The target is an [RNA-polymerase]-subunit kinase from Oryza.

Target sequence: MKPAGKPYDLCRPGTLPYTSPEQLAGNRCYGPAVDMWALGCIMGELLTGAPLFGGDMTEKELLADLTANLCDQLKELLYDVLPELSPAAREVLSGLLAFDPEKRMTAVEALEHRWFADEPKKAEFPGFA

Starting nanobody, numbered sequentially along the chain: QVKLEESGGGLVQAGGSLRLSCAASGRTSLLRSMGWFRQTPGKERELVAAINWTFGSTHYADSVKGRFTISRDNAKSTVYLQMNSLKPEDTAVYYCAARLRYSPDDYWGPGTQVTVSS

Structure prediction before any mutation:
Amino acid sequence: MKPAGKPYDLCRPGTLPYTSPEQLAGNRCYGPAVDMWALGCIMGELLTGAPLFGGDMTEKELLADLTANLCDQLKELLYDVLPELSPAAREVLSGLLAFDPEKRMTAVEALEHRWFADEPKKAEFPGFA
Amino acid sequence: QVKLEESGGGLVQAGGSLRLSCAASGRTSLLRSMGWFRQTPGKERELVAAINWTFGSTHYADSVKGRFTISRDNAKSTVYLQMNSLKPEDTAVYYCAARLRYSPDDYWGPGTQVTVSS
Repeated sequence: MKPAGKPYDLCRPGTLPYTSPEQLAGNRCYGPAVDMWALGCIMGELLTGAPLFGGDMTEKELLADLTANLCDQLKELLYDVLPELSPAAREVLSGLLAFDPEKRMTAVEALEHRWFADEPKKAEFPGFA
Repeated sequence: QVKLEESGGGLVQAGGSLRLSCAASGRTSLLRSMGWFRQTPGKERELVAAINWTFGSTHYADSVKGRFTISRDNAKSTVYLQMNSLKPEDTAVYYCAARLRYSPDDYWGPGTQVTVSS
């Protein structure tokens, strides 16, 4: 349902669904926390079939939405939209999508979390098993 | 999933006005955007107007700018299209459409006929 006839945005439109809150706020962060946010967005997209964030909104609107609503949006995603996720998958997804980059799950934490998910280790998204 | 139902269509003379309504039911807490499309026989559906559910920002087709106004009532999960200065070329079936967060699907109403006579 994207409105037909809307002019192409001459800014940087192509990656908006995966852009972290700190990038939207104007920080030029190159740290791994930005990549962990994008990973969370990709994980959520694979699980739902659609980008989690953005769509029909500007960068300013997306930042405002995440700032005010991300916590409630994650509760909705994790418990209403994806009710069959395992507790482990929920912890990973919510950790990757933490608004504050200082509190966001790191790559090391994600790898150690995967080690505790199941024994033996599984190759697929175990949150659906 | 949401179910959409339009109302307010009908016959009107050129220069007149109509107001369309579309009520959404179901998982309306997930509404991301709603809008109106129209279709005449033999042509593809074309976007008329759309509104972002959270922010209320709007978008219009060039052919209706200045004449049509889209608005919403979040409490009623309802979107409205005020159509002023109607022309015979506005004659079409008008469809309500919605997109939800976390879903790749578009949702459509059954449509309501608008006929503008000269």

All structures and outcomes here are computed, and none has been measured in an experiment.

## Variant 1: positions 33, 102 and 106

Only swaps that improve binding qualify. Do the binder swaps Ser33 to Arg, Tyr102 to Asn and Asp106 to His qualify together?

Prediction: They don't; binding falls sharply, and the starting design remains the reference.

In the reference, Ser33 (CDR1) hydrogen-bonds to target Asp56. Tyr102 (CDR3) packs against target Thr48, Leu52, Glu76, Leu77 and Val81 and hydrogen-bonds to the Gln73 backbone, while Asp106 makes no steady contact. The variant cannot be placed reliably, but small, polar Asn plausibly suits that largely greasy patch poorly.

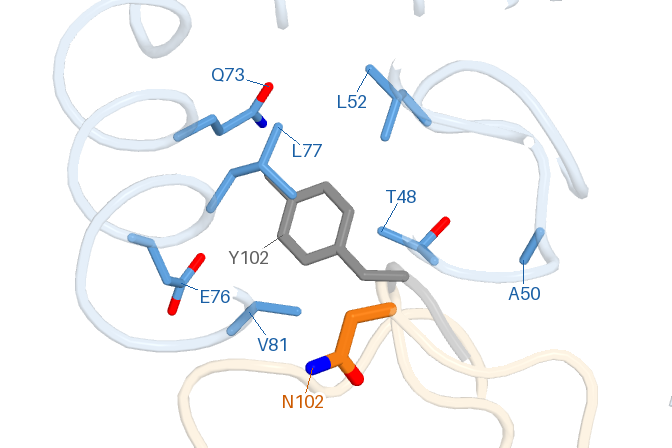
Tyr102 to Asn, overlaid on the reference pose near target Leu52, Leu77 and Val81, with the old side chain gray, the new one orange and target residues blue. Throughout, dashed lines are the polar contacts of just the one model drawn; the description keeps to bonds found in a majority of the models.

## Variant 2: positions 33, 57 and 102

Do Ser33 to Asp, Ser57 to Asn and Tyr102 to Val weaken or strengthen binding?

Prediction: They weaken it greatly.

No reliable pose emerges. Asp33 could repel target Asp56, Val102 has less reach than a ring, and Asn57 (CDR2) may disturb the serine's hydrogen bond to target Glu61. The three effects cannot be separated.

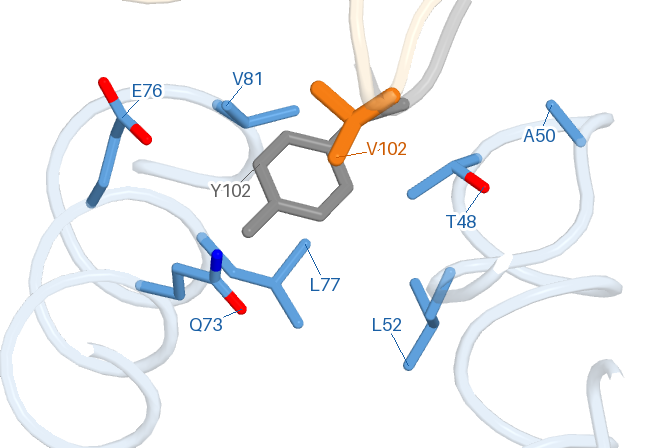
Tyr102 to Val, overlaid on the reference pose near target Leu52, Leu77 and Val81.

## Variant 3: positions 29 and 59

In which direction do Ser29 to Asp and His59 to Arg shift affinity?

Prediction: Neither; affinity is likely about the same, and the reference stays.

Ser29 (CDR1) hydrogen-bonded to target Glu76, whereas Asp29 puts negative charge near both Glu76 and Asp80. Arg59 (CDR2) forms a salt bridge with target Asp56, where histidine had no steady contact. The pose shifts, and gains and losses may cancel.

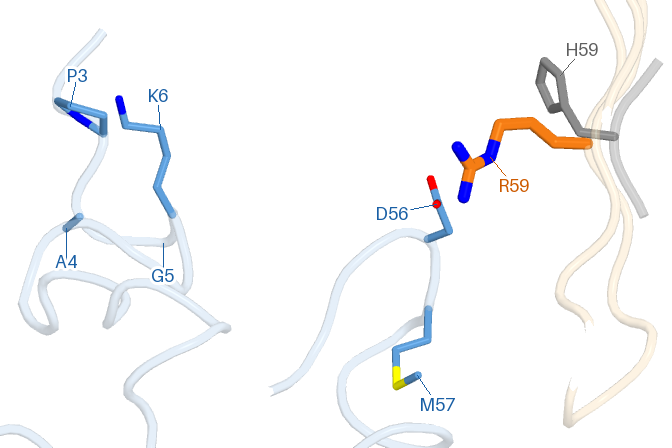
His59 to Arg, with target Asp56 and Met57.

## Variant 4: position 102

True or false: Tyr102 to Leu strengthens binding.

Prediction: False; binding gets weaker.

Leucine still meets target Leu52, Leu77 and Val81, but gives up Thr48, Glu76 and the hydrogen bond to Gln73, and the pose shifts. This lone swap suggests that hydrophobicity is not enough here, and that a ring's breadth may matter.

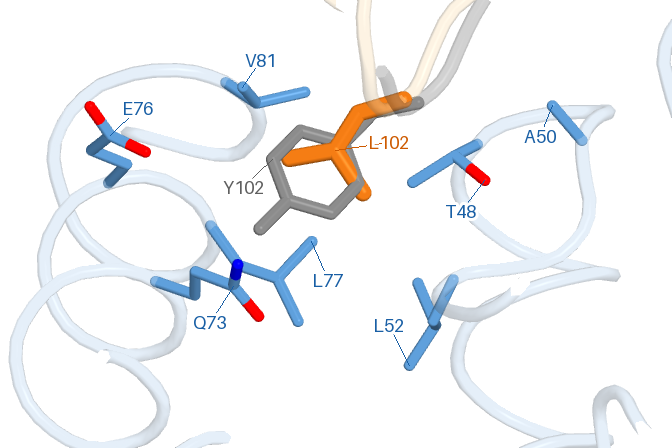
Tyr102 to Leu, with target Leu52, Leu77 and Val81.

## Variant 5: positions 30 and 102

Do Leu30 to Arg and Tyr102 to Phe improve, impair or maintain binding?

Prediction: They likely improve it, and this variant becomes the reference.

Leu30 (CDR1) rested against target Glu76 and Val81. Arg30 loses Val81 but adds a salt bridge to Glu76. Phe102 gives up the hydrogen bond and target Thr48, yet covers Leu52, Gln73, Glu76, Leu77 and Val81. In the shifted pose, binder Arg101 also packs against target Gln73. The tyrosine hydroxyl seems dispensable, though neither swap can claim the gain alone.

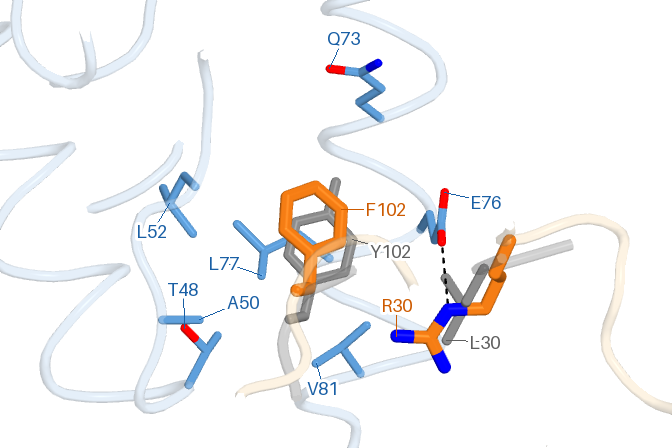
Tyr102 to Phe and Leu30 to Arg, with target Leu52, Gln73, Glu76, Leu77 and Val81.

## Variant 6: positions 32 and 101

Do Arg32 to Pro and Arg101 to Leu qualify as an improvement?

Prediction: They don't; binding drops steeply.

Arg32 (CDR1) only grazes the target loop from Pro51 to Gly55, but Arg101 (CDR3) forms a salt bridge with target Glu76, which leucine cannot do. Proline may also distort CDR1. With no dependable pose, both explanations are tentative.

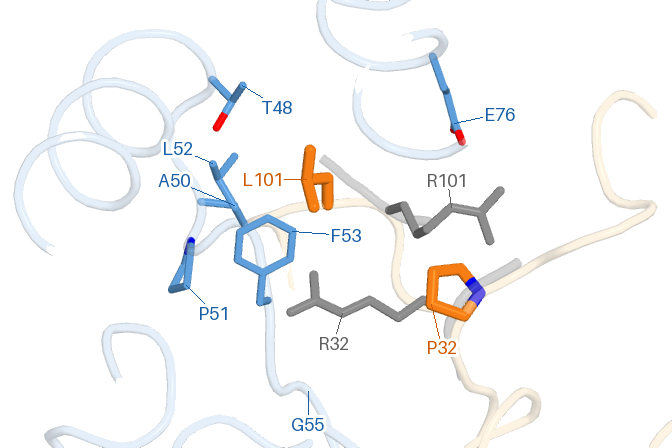
Arg32 to Pro and Arg101 to Leu, overlaid on the reference pose near target Pro51, Phe53, Gly55 and Glu76.

## Variant 7: positions 55 and 98

Do Phe55 to Asn and Ala98 to Leu weaken or strengthen binding?

Prediction: They weaken it.

Phe55 (CDR2) lies against target Met57, Glu61, Ala64 and Asp65, whereas Asn55 merely brushes Glu61. Position 98 (CDR3) has no steady target contact either way. Binder Arg30 also loses its salt bridge, and Arg101 its packing on target Gln73. Reduced nonpolar cover at 55 is a plausible cause.

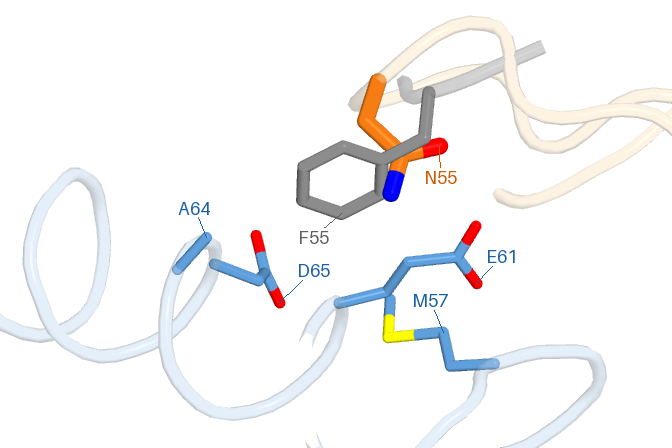
Phe55 to Asn, with target Met57, Glu61, Ala64 and Asp65.

## Variant 8: positions 50, 59 and 98

Which way do Ala50 to Asp, His59 to Phe and Ala98 to Pro move affinity?

Prediction: Downward; affinity likely drops.

None of the three binder positions had a steady target contact, and 59 and 98 still have none. Asp50 (CDR2) now sits near target Asp56, suggesting repulsion, although proline could also strain the base of CDR3.

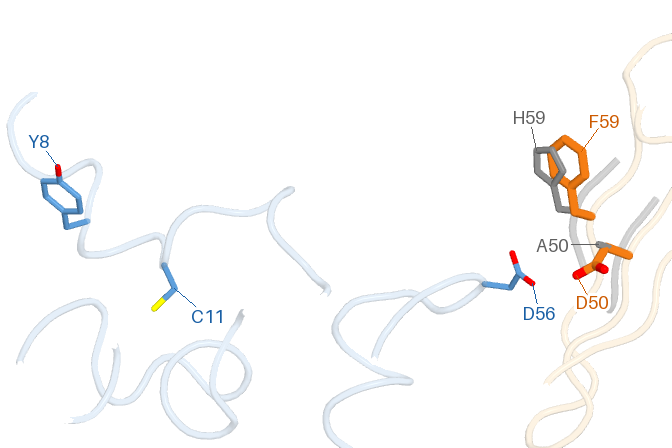
Ala50 to Asp and His59 to Phe, with target Tyr8, Cys11 and Asp56.

## Variant 9: position 50

True or false: Ala50 to Phe strengthens binding.

Prediction: True; binding improves, and this variant is the new reference.

The ring reaches target Asp56, which alanine did not. Binder Arg32 also gains a salt bridge to that aspartate and packs against target Gly55. This single swap earns the credit, probably by filling space without adding like charge.

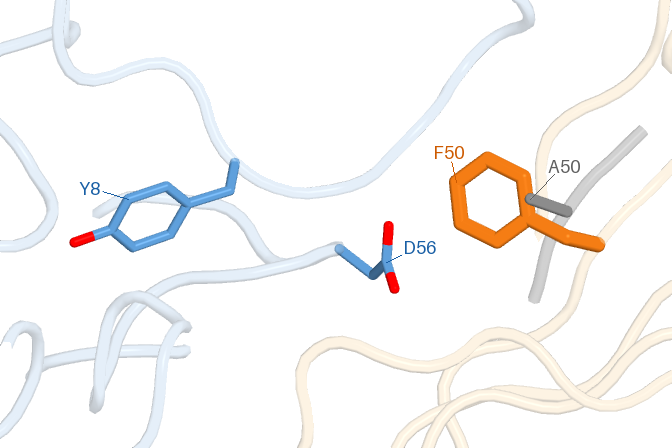
Ala50 to Phe, with target Tyr8 and Asp56.

## Variant 10: positions 52, 55 and 57

Estimate whether Asn52 to Phe, Phe55 to Leu and Ser57 to Thr improve, impair or maintain binding.

Prediction: They likely improve it, and all three pass into the reference.

In CDR2, Asn52 hydrogen-bonded to the backbone of target Asp56, while Phe52 packs across Asp56, Met57 and Glu61. Leu55 retains the contacts with target Glu61, Ala64 and Asp65. Thr57 keeps the hydrogen bond to Glu61 and adds packing, and binder His59 now engages Glu61 in both ways too.

Binder Arg32 loses its recent gains, and Ser33 its hydrogen bond to target Asp56. The broader packing from the group apparently outweighs these losses.

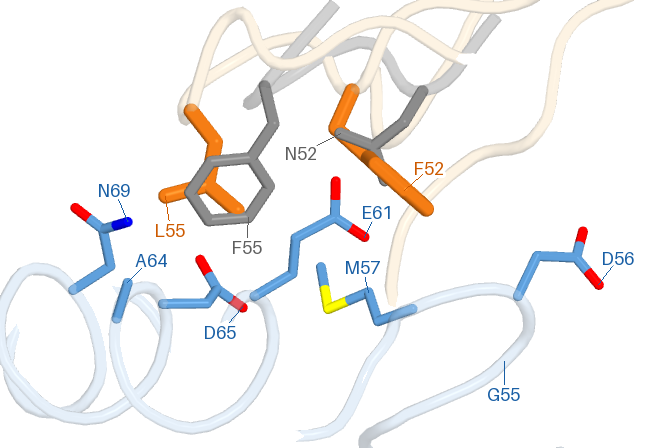
Phe55 to Leu and Asn52 to Phe, with target Asp56, Met57, Glu61, Ala64 and Asp65.

## Variant 11: positions 50, 55 and 101

Do Phe50 to Leu, Leu55 to Ile and Arg101 to Gln make the cut for improved binding?

Prediction: They don't; binding goes down.

Ile55 keeps leucine's partners, but Leu50 no longer reaches target Asp56. Gln101 still meets target Gln73 but lacks the salt bridge to Glu76, and binder Arg99 loses its bridge to Asp56. New links from binder Arg27 to target Asp80 and binder Thr54 to target Asp65 apparently fail to compensate.

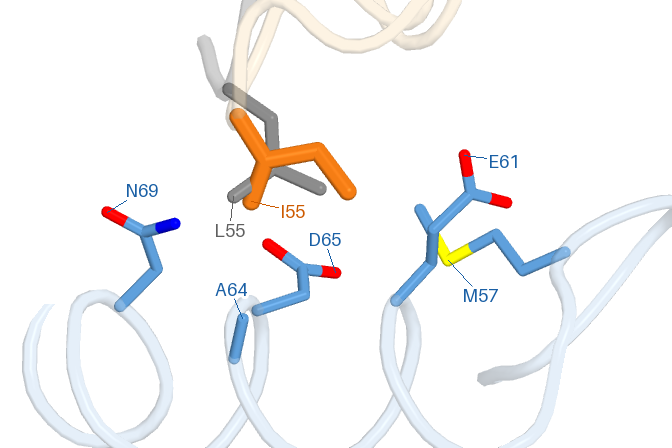
Leu55 to Ile, with target Glu61, Ala64 and Asp65.

## Variant 12: positions 52 and 103

Do Phe52 to Tyr and Ser103 to Leu weaken or strengthen binding?

Prediction: They weaken it greatly.

Tyr52 keeps the ring's packing and adds hydrogen bonds to the backbone of target Asp56 and Met57. Position 103 (CDR3) only skims target Ala50, before and after. These contacts do not explain the drop.

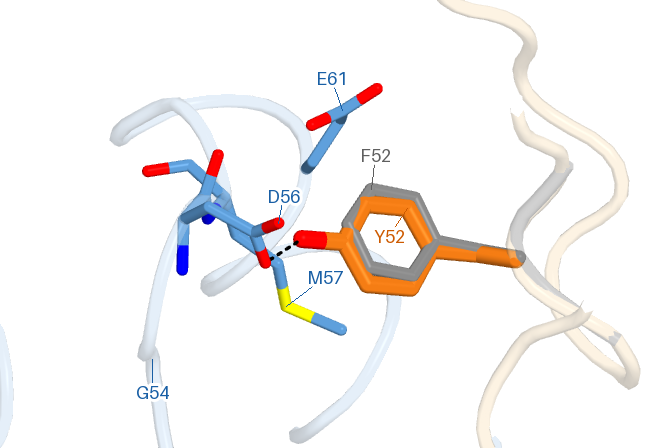
Phe52 to Tyr, with target Asp56, Met57 and Glu61.

## Variant 13: positions 103 and 104

In which direction do Ser103 to Glu and Pro104 to Ile shift affinity?

Prediction: Neither; affinity is likely little changed, so the reference stands.

Glu103, like serine, hardly meets target Ala50. Pro104 (CDR3) packed against that alanine, whereas Ile104 only grazes it and its neighbors. A new salt bridge from binder Arg30 to target Asp80 and a hydrogen bond from binder Thr54 to target Asn69 may offset the looser fit.

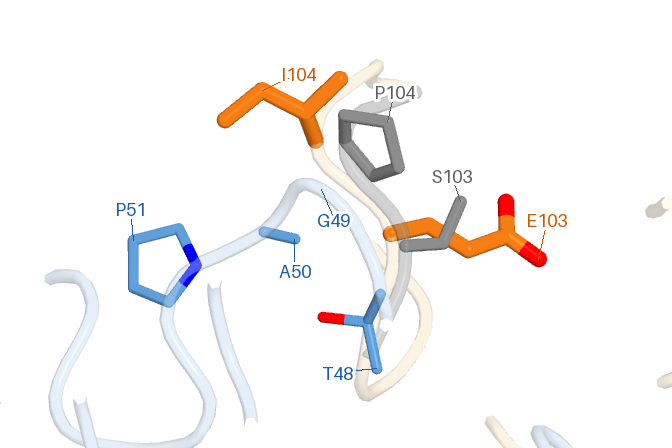
Pro104 to Ile and Ser103 to Glu, with target Gly49, Ala50 and Pro51.

## Variant 14: positions 30, 55 and 104

True or false: Arg30 to Val, Leu55 to Glu and Pro104 to Tyr strengthen binding.

Prediction: False; binding gets much weaker.

The variant has no trustworthy pose. Valine cannot form arginine's salt bridge with target Glu76, Glu55 would face acidic target Glu61 and Asp65, and Tyr104 might crowd target Ala50. Any of these could contribute.

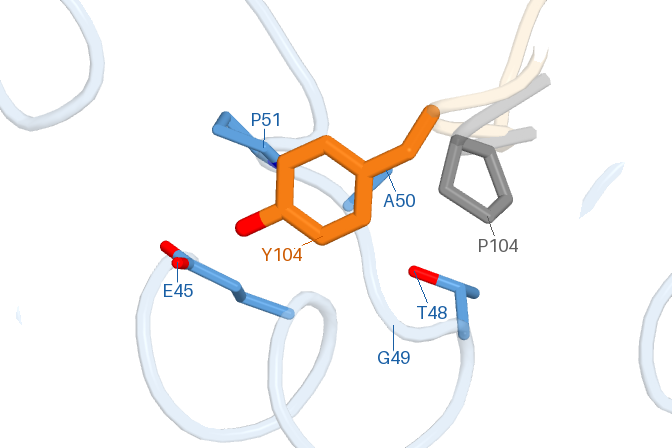
Pro104 to Tyr, overlaid on the reference pose near target Gly49, Ala50 and Pro51.

## Variant 15: positions 55, 101 and 102

Do Leu55 to Phe, Arg101 to Glu and Phe102 to Val improve, impair or maintain binding?

Prediction: They likely impair it severely.

The model finds no convincing placement. Phe55 served in earlier references, so suspicion falls more on the other swaps. Glu101 reverses the charge facing target Glu76, and Val102 removes the ring from target Leu52, Leu77 and Val81.

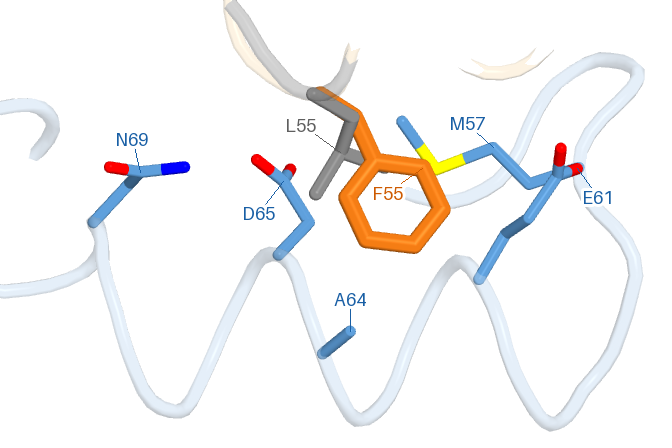
Leu55 to Phe, overlaid on the reference pose near target Glu61, Ala64 and Asp65.

## Variant 16: positions 30 and 52

If only better binding counts, do Arg30 to Leu and Phe52 to Gly qualify?

Prediction: They don't; binding falls a long way.

Leu30 touches target Glu76 without a salt bridge. Gly52 scarcely meets target Asp56 and leaves Met57 and Glu61. As the pose shifts, binder His59 lets go of target Glu61, and Arg101 trades target Glu76 for Asp65. Loosening two parts of the interface at once probably accounts for the loss.

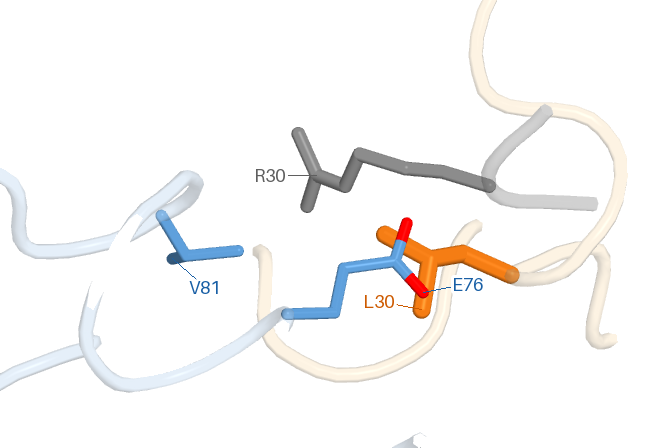
Arg30 to Leu, with target Glu76 and Val81.

## What this target wants

The best design overall is variant 10, predicted to bind far better than the start, with a confidently modelled interface. It carries Leu30 to Arg, Ala50 to Phe, Asn52 to Phe, Phe55 to Leu, Ser57 to Thr and Tyr102 to Phe.

Final sequence: QVKLEESGGGLVQAGGSLRLSCAASGRTSRLRSMGWFRQTPGKERELVAFIFWTLGTTHYADSVKGRFTISRDNAKSTVYLQMNSLKPEDTAVYYCAARLRFSPDDYWGPGTQVTVSS

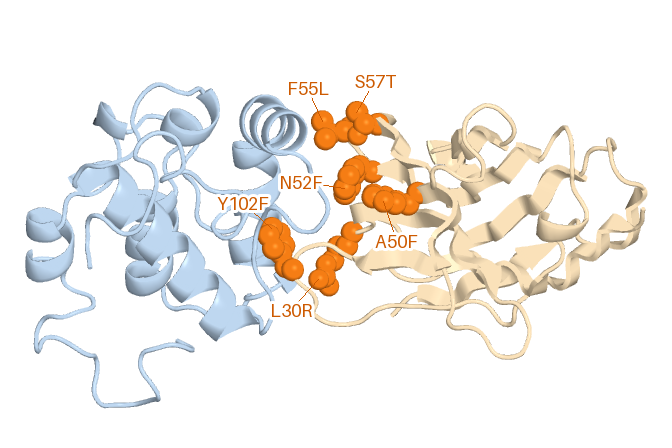
The whole final complex, with the target pale blue, the binder pale orange and side chains that differ from the start as orange spheres.

The predictions favor an aromatic ring at binder position 102, over target Leu52, Leu77 and Val81, with arginines at 30 and 101 pairing with nearby target Glu76.

Along the target's Asp56 to Asp65 stretch, they favor phenylalanines at binder positions 50 and 52 and a sizeable nonpolar side chain such as leucine at 55. Binder Thr57 and His59 supply hydrogen bonds to target Glu61, and Arg99 pairs with target Asp56. Single swaps support the rings at 50 and 102, while the other preferences are inferred from combined swaps and modelled contacts.

The predictions argue against placing acidic side chains opposite this acidic surface, shrinking the rings at 50, 52 or 102, or removing the arginines beside target Glu76. Extra hydrogen bonds alone do not guarantee better predicted binding.